# Mutating a nanobody against a Macrococcus DinB family protein

The target is a DinB family protein from Macrococcus.

Target sequence: MFRAKNDFLTQYRQEGETTLACIRELTDESLSQAVSELDRTLGEIAWHVVQSMIVFGERANLKLDGLSLEKPMPETQAELLSEAEKIFNQTLSEYEADVTDENLNDAVDFFGHNMPKGALLYAFITHQTHHRGQMSVLMRQADVKVPGIYGPSRDSE

Starting nanobody, numbered sequentially along the chain: QVQLVESGGGSVQAGGSLRLSCAASGNIFSGRPAGWFRQAPGKEREGVAALSSRARGAYYADSVKGRFTVSLDNAKNTVYLQMNSLKPEDTALYYCAAIVWDFSRDYFNELEYDYWGQGTQVTVSA

The two are predicted to dock like this:
């Protein structure tokens, strides 16, 4: 659970920038990479992470004007990156304006589960890191460079 | 605004079959999960059958496994529920629903569904 505003903002900035770094390395072809035909593709997982920024923001009671969950998954890496940058920067800015040390204790609802805002924001971070782990494996399978994540990778300088 | 419209309900004798259809305005079912729920008189609404994103997997309540089949026709943007070997306890108002963003992949948690149809009545006589 986050108990301090700056702890959350520092973590979200780092995790979001890392997610964007992964998306920058993707190609149009890599978006269809999957473990099997029964599993989500790399593009679907990336889009799911990007859309999670809207979902968790809304459940944390942010005002996210101009963002929509009804948009389909982008068909190109360039469009995916553009949407990801827009959504990340806007949600980060709105959190900077909305979150206080005090309101991290406010009750919020997440799909029928009541919890403190600070617990919701912790789940938001862990959800993103979980799916980005899936992305890094699929990126390797698609022969796409994987940037450093929590340290150097074999593709980083 | 996404709208879901169910059809194909009606009355049937026990052992009979019905096929429910759920047509969506817009292309909501492409790439997103869909579910069928039902509510019998005086009971809470319950999950019946569901498809994961792009119909990759199908999930069923224990009470309907082997009798009901959920499917997607992508070209028609329509989800179906084929109901075979119907029983009087299957009598209910049947709803289709769609998820915009699939968090927990718990397709029987109705709170994860963003769009709902008005329902179609199924009545199974003994």

All structures and binding effects here are computed predictions that only experiments could confirm.

## 1. D102S

The D102S variant's engagement with the target is predicted to intensify, and it becomes the running best. In the binder's CDR3, Asp102 only grazes target Arg40 and His48, and serine keeps just the touch on His48. No contact is gained, so the benefit may come from removing a carboxylate that sheds water without finding a firm partner.

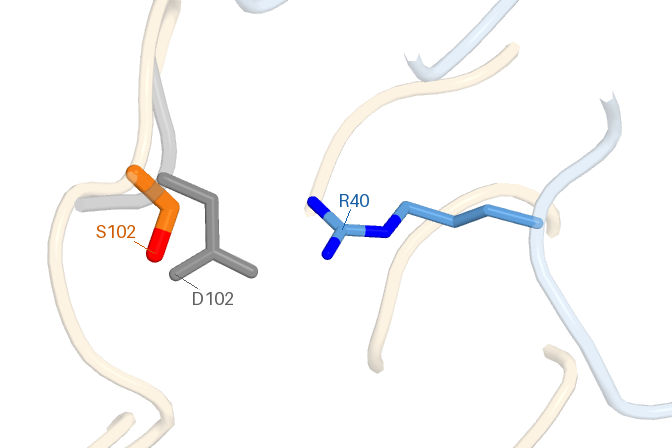
D102S beside target Arg40, with the old side chain gray, the new one orange and the target residue blue. Each close-up shows one of several predicted models, with close polar atoms joined by dashes; some don't hold up in repeat predictions, and the text doesn't count them.

## 2. R54Y+G57R

The R54Y+G57R variant's modelled grip is tighter than before, and both CDR2 mutations carry forward. Tyr54 still rests against target Glu44 but gives up the arginine's salt bridge. Arg57 forms one with target Asp39, where glycine had no lasting contact. The positive charge effectively moves along an acidic patch, though neither mutation can be credited alone.

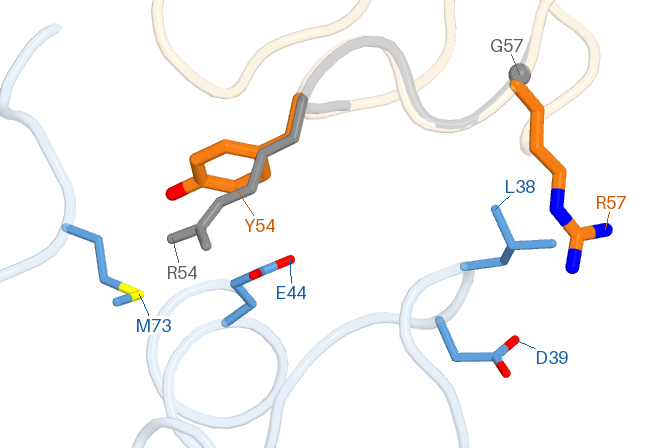
R54Y+G57R with target Leu38, Asp39, Glu44 and Met73.

## 3. R32E

Introduced into the running best, R32E impairs predicted binding and is dropped. Arg32 in CDR1 hydrogen-bonds to the backbone of target Leu69, Glu70 and Lys71, and lies against Glu70. Glutamate cannot donate those bonds and merely brushes target Gln51, which probably explains the loss. A new contact between binder Trp101 and target Phe56 does not make up for it.

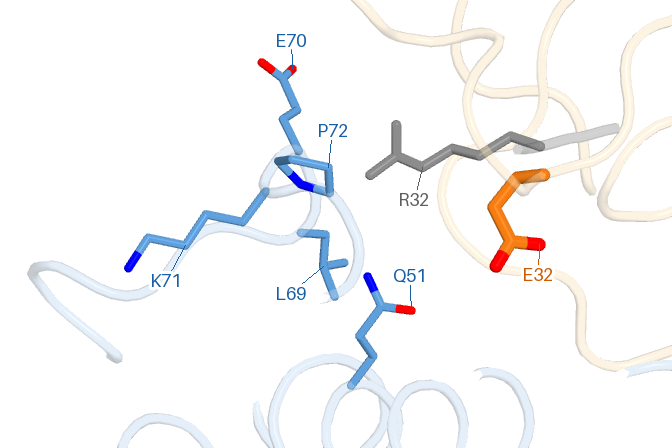
R32E with target Gln51 and the loop from Leu69 to Pro72.

## 4. S102A+L111V

With S102A+L111V, predicted engagement remains steady, so the running best stands. Binder Ala102 skims target His48 as serine did, and binder Val111 keeps leucine's contact with target Phe111. Neither the serine hydroxyl nor the leucine's extra length seems essential. Binder Arg57 also picks up a hydrogen bond to the backbone of target Leu38, with no net benefit.

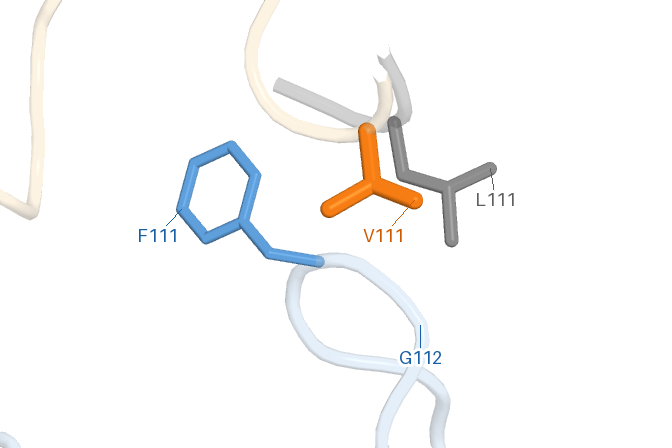
L111V with target Phe111 and Gly112.

## 5. L111Y

The L111Y variant's computed grip is no tighter or looser than before, and leucine stays. The tyrosine sits against target Phe111 and extends to Gly112. Covering more of this target loop apparently adds little.

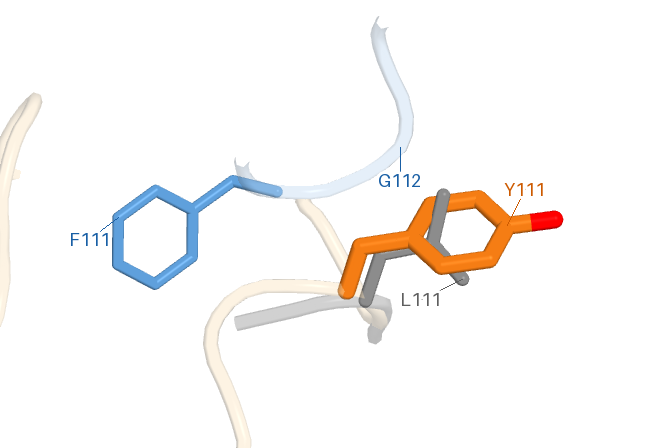
L111Y with target Phe111 and Gly112.

## 6. W101F

In this binder, W101F severely impairs predicted binding, so tryptophan is retained. Trp101 in CDR3 nestles among target His48, Gln51, Ser52, Val55 and His127, all on helices, and reaches target Phe111. It also hydrogen-bonds to both the backbone and side chain of His48.

Phenylalanine keeps the packing from His48 to Val55 but loses Phe111, His127 and the hydrogen bonds. An aromatic ring alone seems insufficient: the site appears to need the indole's breadth, its NH donor, or both.

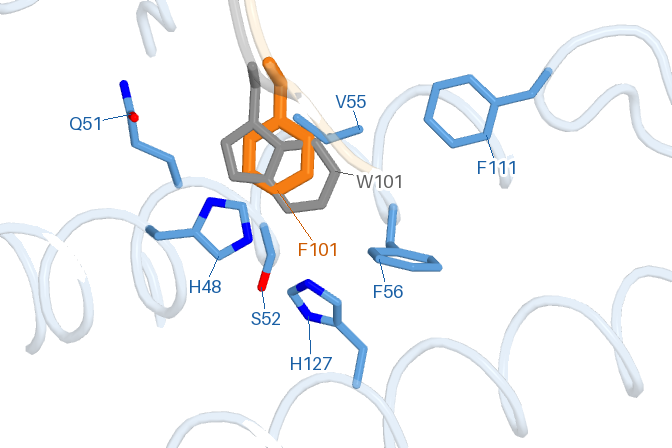
W101F among target His48, Gln51, Ser52, Val55, Phe56, Phe111 and His127.

## 7. E112M

The E112M variant's engagement is expected to hold steady, and the mutation is not kept. Binder Glu112 leans on target Phe111, whereas methionine hardly reaches it. A hydrophobic side chain might seem the more natural partner for that ring, but here it makes less contact.

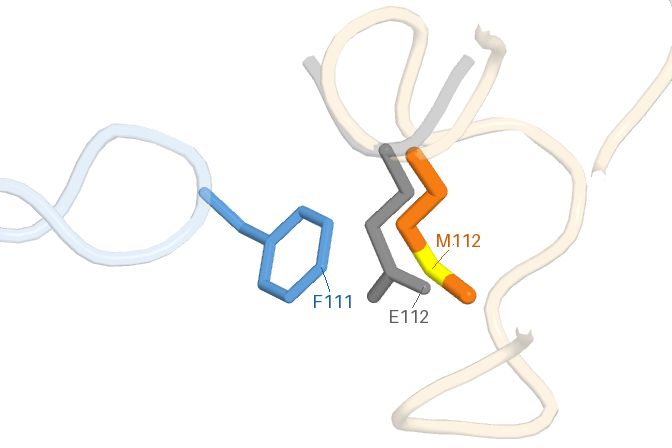
E112M beside target Phe111.

## 8. R32P+L111S

The R32P+L111S variant's predicted grip is far looser, and both mutations are discarded. Binder Pro32 has no stable contact with the target, so the hydrogen bonds to the Leu69 to Lys71 backbone disappear. Binder Ser111 still meets target Phe111, and binder Trp101 again gains target Phe56. Given R32E, losing the arginine is the likelier cause, although proline's backbone constraint or the smaller serine could add to the cost.

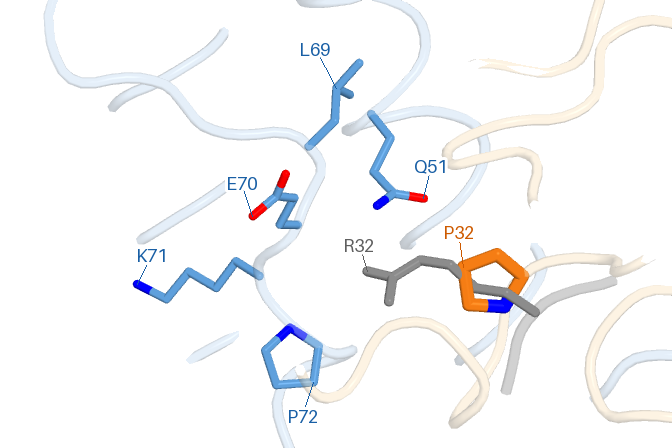
R32P with target Gln51 and the loop from Leu69 to Pro72.

## 9. Y115H

Y115H has essentially no effect on computed binding, and tyrosine remains. Either residue at this CDR3 position hydrogen-bonds to target Glu70, so one polar ring can apparently stand in for the other.

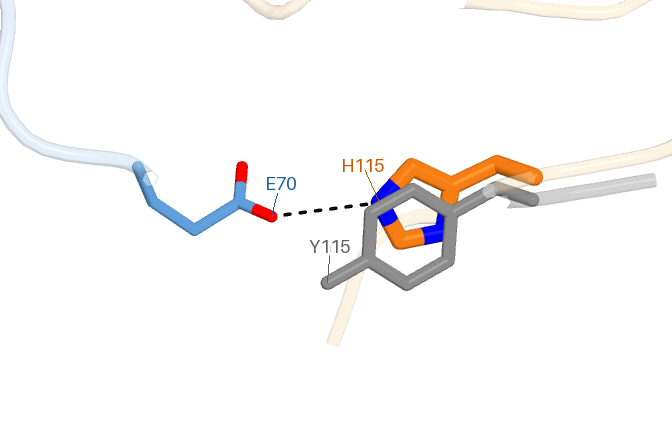
Y115H beside target Glu70.

## 10. L111Y+D114G

Modelled engagement stays level with L111Y+D114G, leaving the running best unchanged. Binder Tyr111 again spans target Phe111 and Gly112, while binder position 114 makes no persistent contact as aspartate or glycine. Since L111Y alone is neutral, the aspartate seems to contribute little.

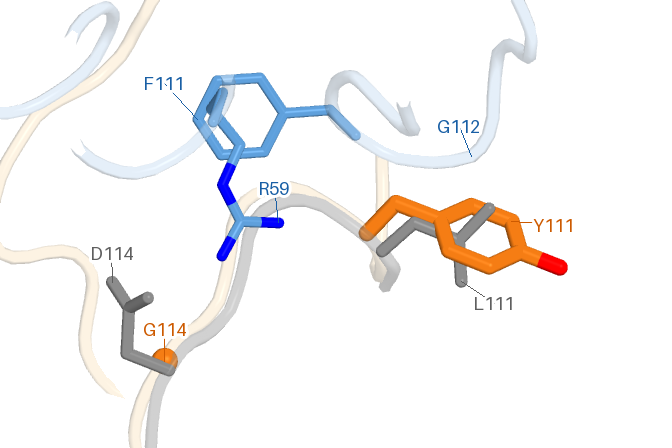
L111Y+D114G with target Arg59, Phe111 and Gly112.

## 11. R57Y

The R57Y variant is predicted to grip about as tightly as the running best, which keeps its arginine. Tyrosine forfeits the salt bridge to target Asp39 and only grazes Leu38, and binder Arg56 stops packing against Asp39 too. These losses are tolerated, which cautions against attributing the R54Y+G57R gain to that salt bridge alone.

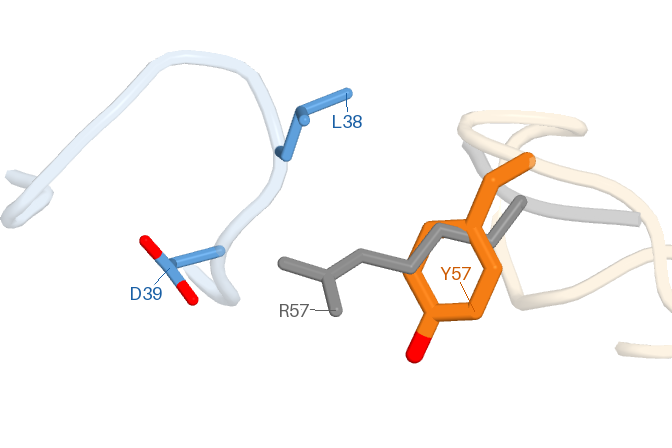
R57Y with target Leu38 and Asp39.

## 12. Y54K

Introducing Y54K leaves predicted binding about the same, and tyrosine stays. Lysine lies against target Glu44 just as the ring did, without forming a salt bridge. A positive charge near an acidic residue does not guarantee a useful ion pair.

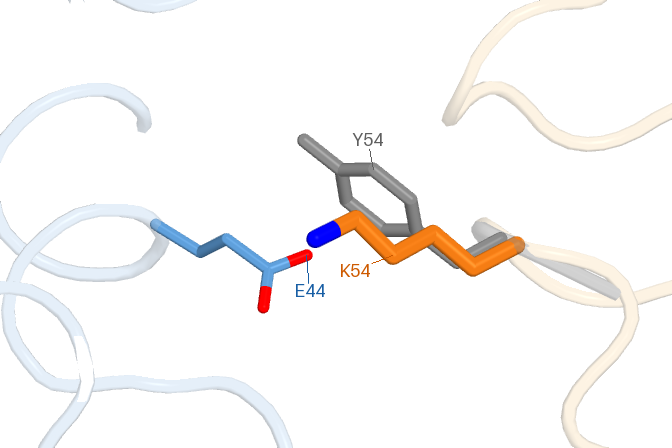
Y54K beside target Glu44.

## 13. R32S+R57T

The R32S+R57T variant's predicted engagement fades sharply, and it is set aside. The binder cannot be placed reliably on the target, so its new contacts are unknown. The mutations remove the arginines that held the target's Leu69 to Lys71 backbone and paired with target Asp39. Because R57Y is tolerated and R32E is not, position 32 is the stronger suspect.

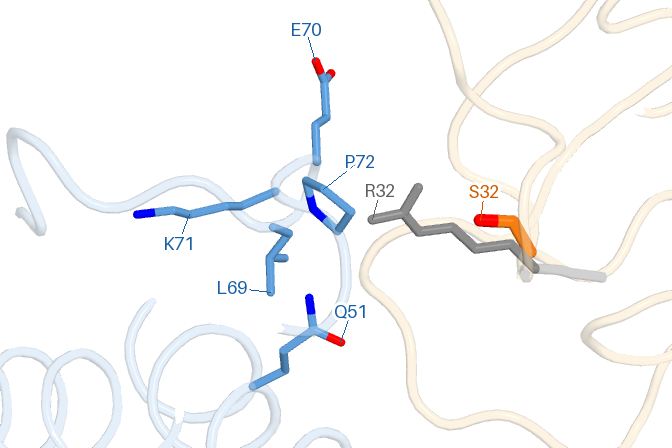
R32S laid onto the earlier design's pose, with target Gln51 and Leu69 to Pro72.

## 14. Y54K+F103T

The computed grip of Y54K+F103T is much looser, and neither mutation is adopted. Again there is no trustworthy pose to inspect, but Y54K alone is neutral, which points to F103T. In the running best, binder Phe103 sits in an aromatic cluster of target Phe56, Phe110, Phe111 and His127. A small, polar threonine would presumably leave that space poorly filled.

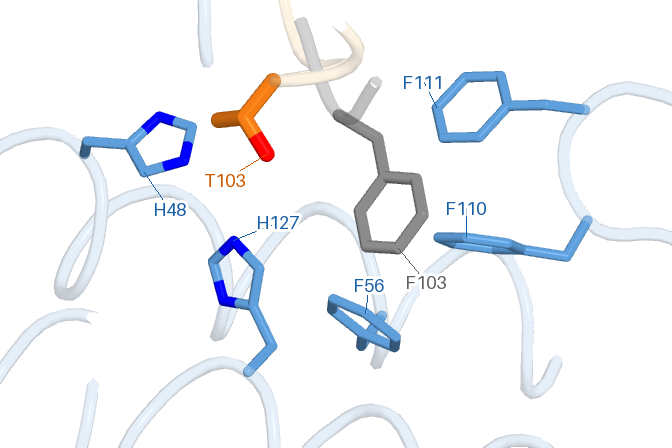
F103T laid onto the earlier design's pose, with target His48, Phe56, Phe110, Phe111 and His127.

## 15. V100L

Added to this binder, V100L improves predicted binding and joins the running best. Val100 in CDR3 contacts target Leu69, and the longer leucine reaches Glu70 as well. It plausibly packs more fully against the same loop that binder Arg32 holds. The gain comes even though neighbouring Trp101 loses contact with target Phe111.

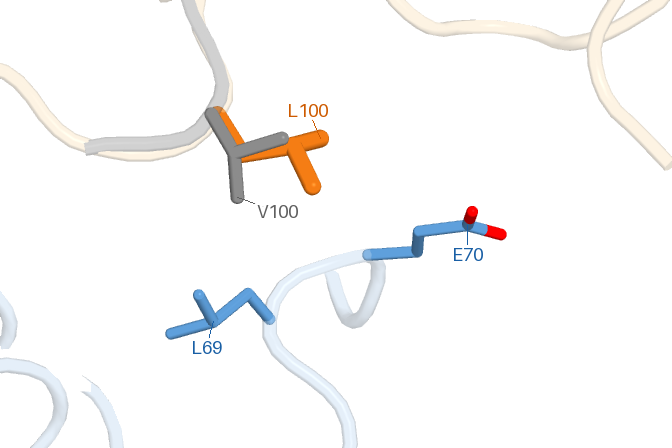
V100L with target Leu69 and Glu70.

## 16. Y54R+E112M

The Y54R+E112M variant's engagement is predicted to remain steady, so neither mutation carries forward. Binder Arg54 restores the salt bridge to target Glu44, binder Arg56 gains a hydrogen bond to the backbone of target Asp39, and binder Met112 scarcely meets target Phe111. With E112M neutral earlier, the added polar contacts seem to bring little, perhaps because water competes for them.

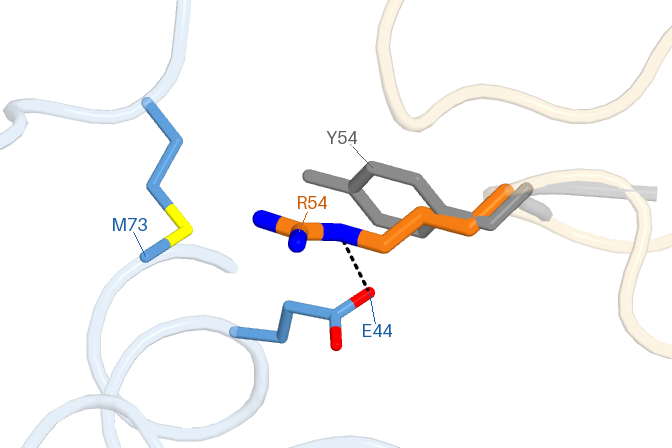
Y54R with target Glu44 and Met73.

## 17. R32Y+S102N

The R32Y+S102N variant's modelled grip is far looser, and the running best stands. Binder Tyr32 hydrogen-bonds to the backbone of target Lys71 but lets go of Leu69 and Glu70. Binder Asn102 touches target His48 as lightly as serine did. A lone hydroxyl probably cannot replace arginine's spread of donors, though a cost from asparagine is not excluded.

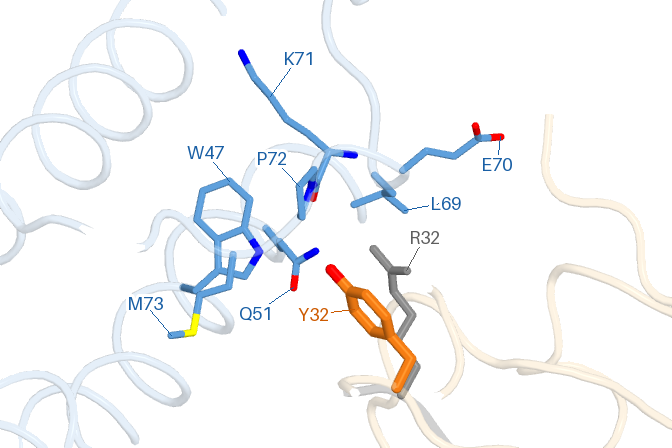
R32Y with target Trp47, Gln51 and Leu69 to Met73.

## The final design and what the target wants

The best design overall carries D102S+R54Y+G57R+V100L. It is predicted to bind far better than the starting nanobody, with a confidently modelled interface.

Final sequence: QVQLVESGGGSVQAGGSLRLSCAASGNIFSGRPAGWFRQAPGKEREGVAALSSYARRAYYADSVKGRFTVSLDNAKNTVYLQMNSLKPEDTALYYCAAILWSFSRDYFNELEYDYWGQGTQVTVSA

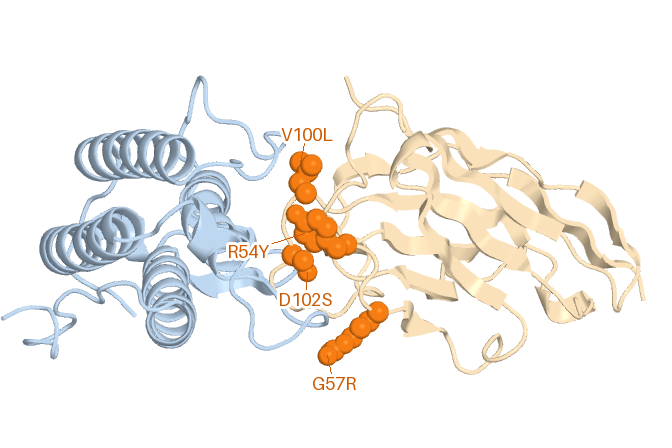
The final complex, with the target pale blue, the binder pale orange and side chains that differ from the start as orange spheres.

The predictions favor a binder built around Arg32, Trp101 and Phe103. Arg32 supplies long-reaching hydrogen-bond donors to the target's Leu69 to Lys71 backbone. Trp101 lays a broad ring against the target's helices and bonds to His48, while Phe103 fills the aromatic cluster around target Phe56 and Phe110. Beside these anchors, leucine is preferred to valine at binder position 100, and a small, uncharged residue suits 102.

The remaining positions appear more forgiving. CDR2 faces an acidic patch, where binder Arg56 pairs with target Glu44, although no variant tests that arginine. Binder positions 54, 57, 111, 112, 114 and 115 all accept substitutions, and Arg57's salt bridge is not among the final model's steady contacts.

The predictions argue against replacing Arg32 or shrinking either aromatic anchor. They also offer little reward for extra bulk against the target's Phe111 loop or for another positive charge beside its Glu44.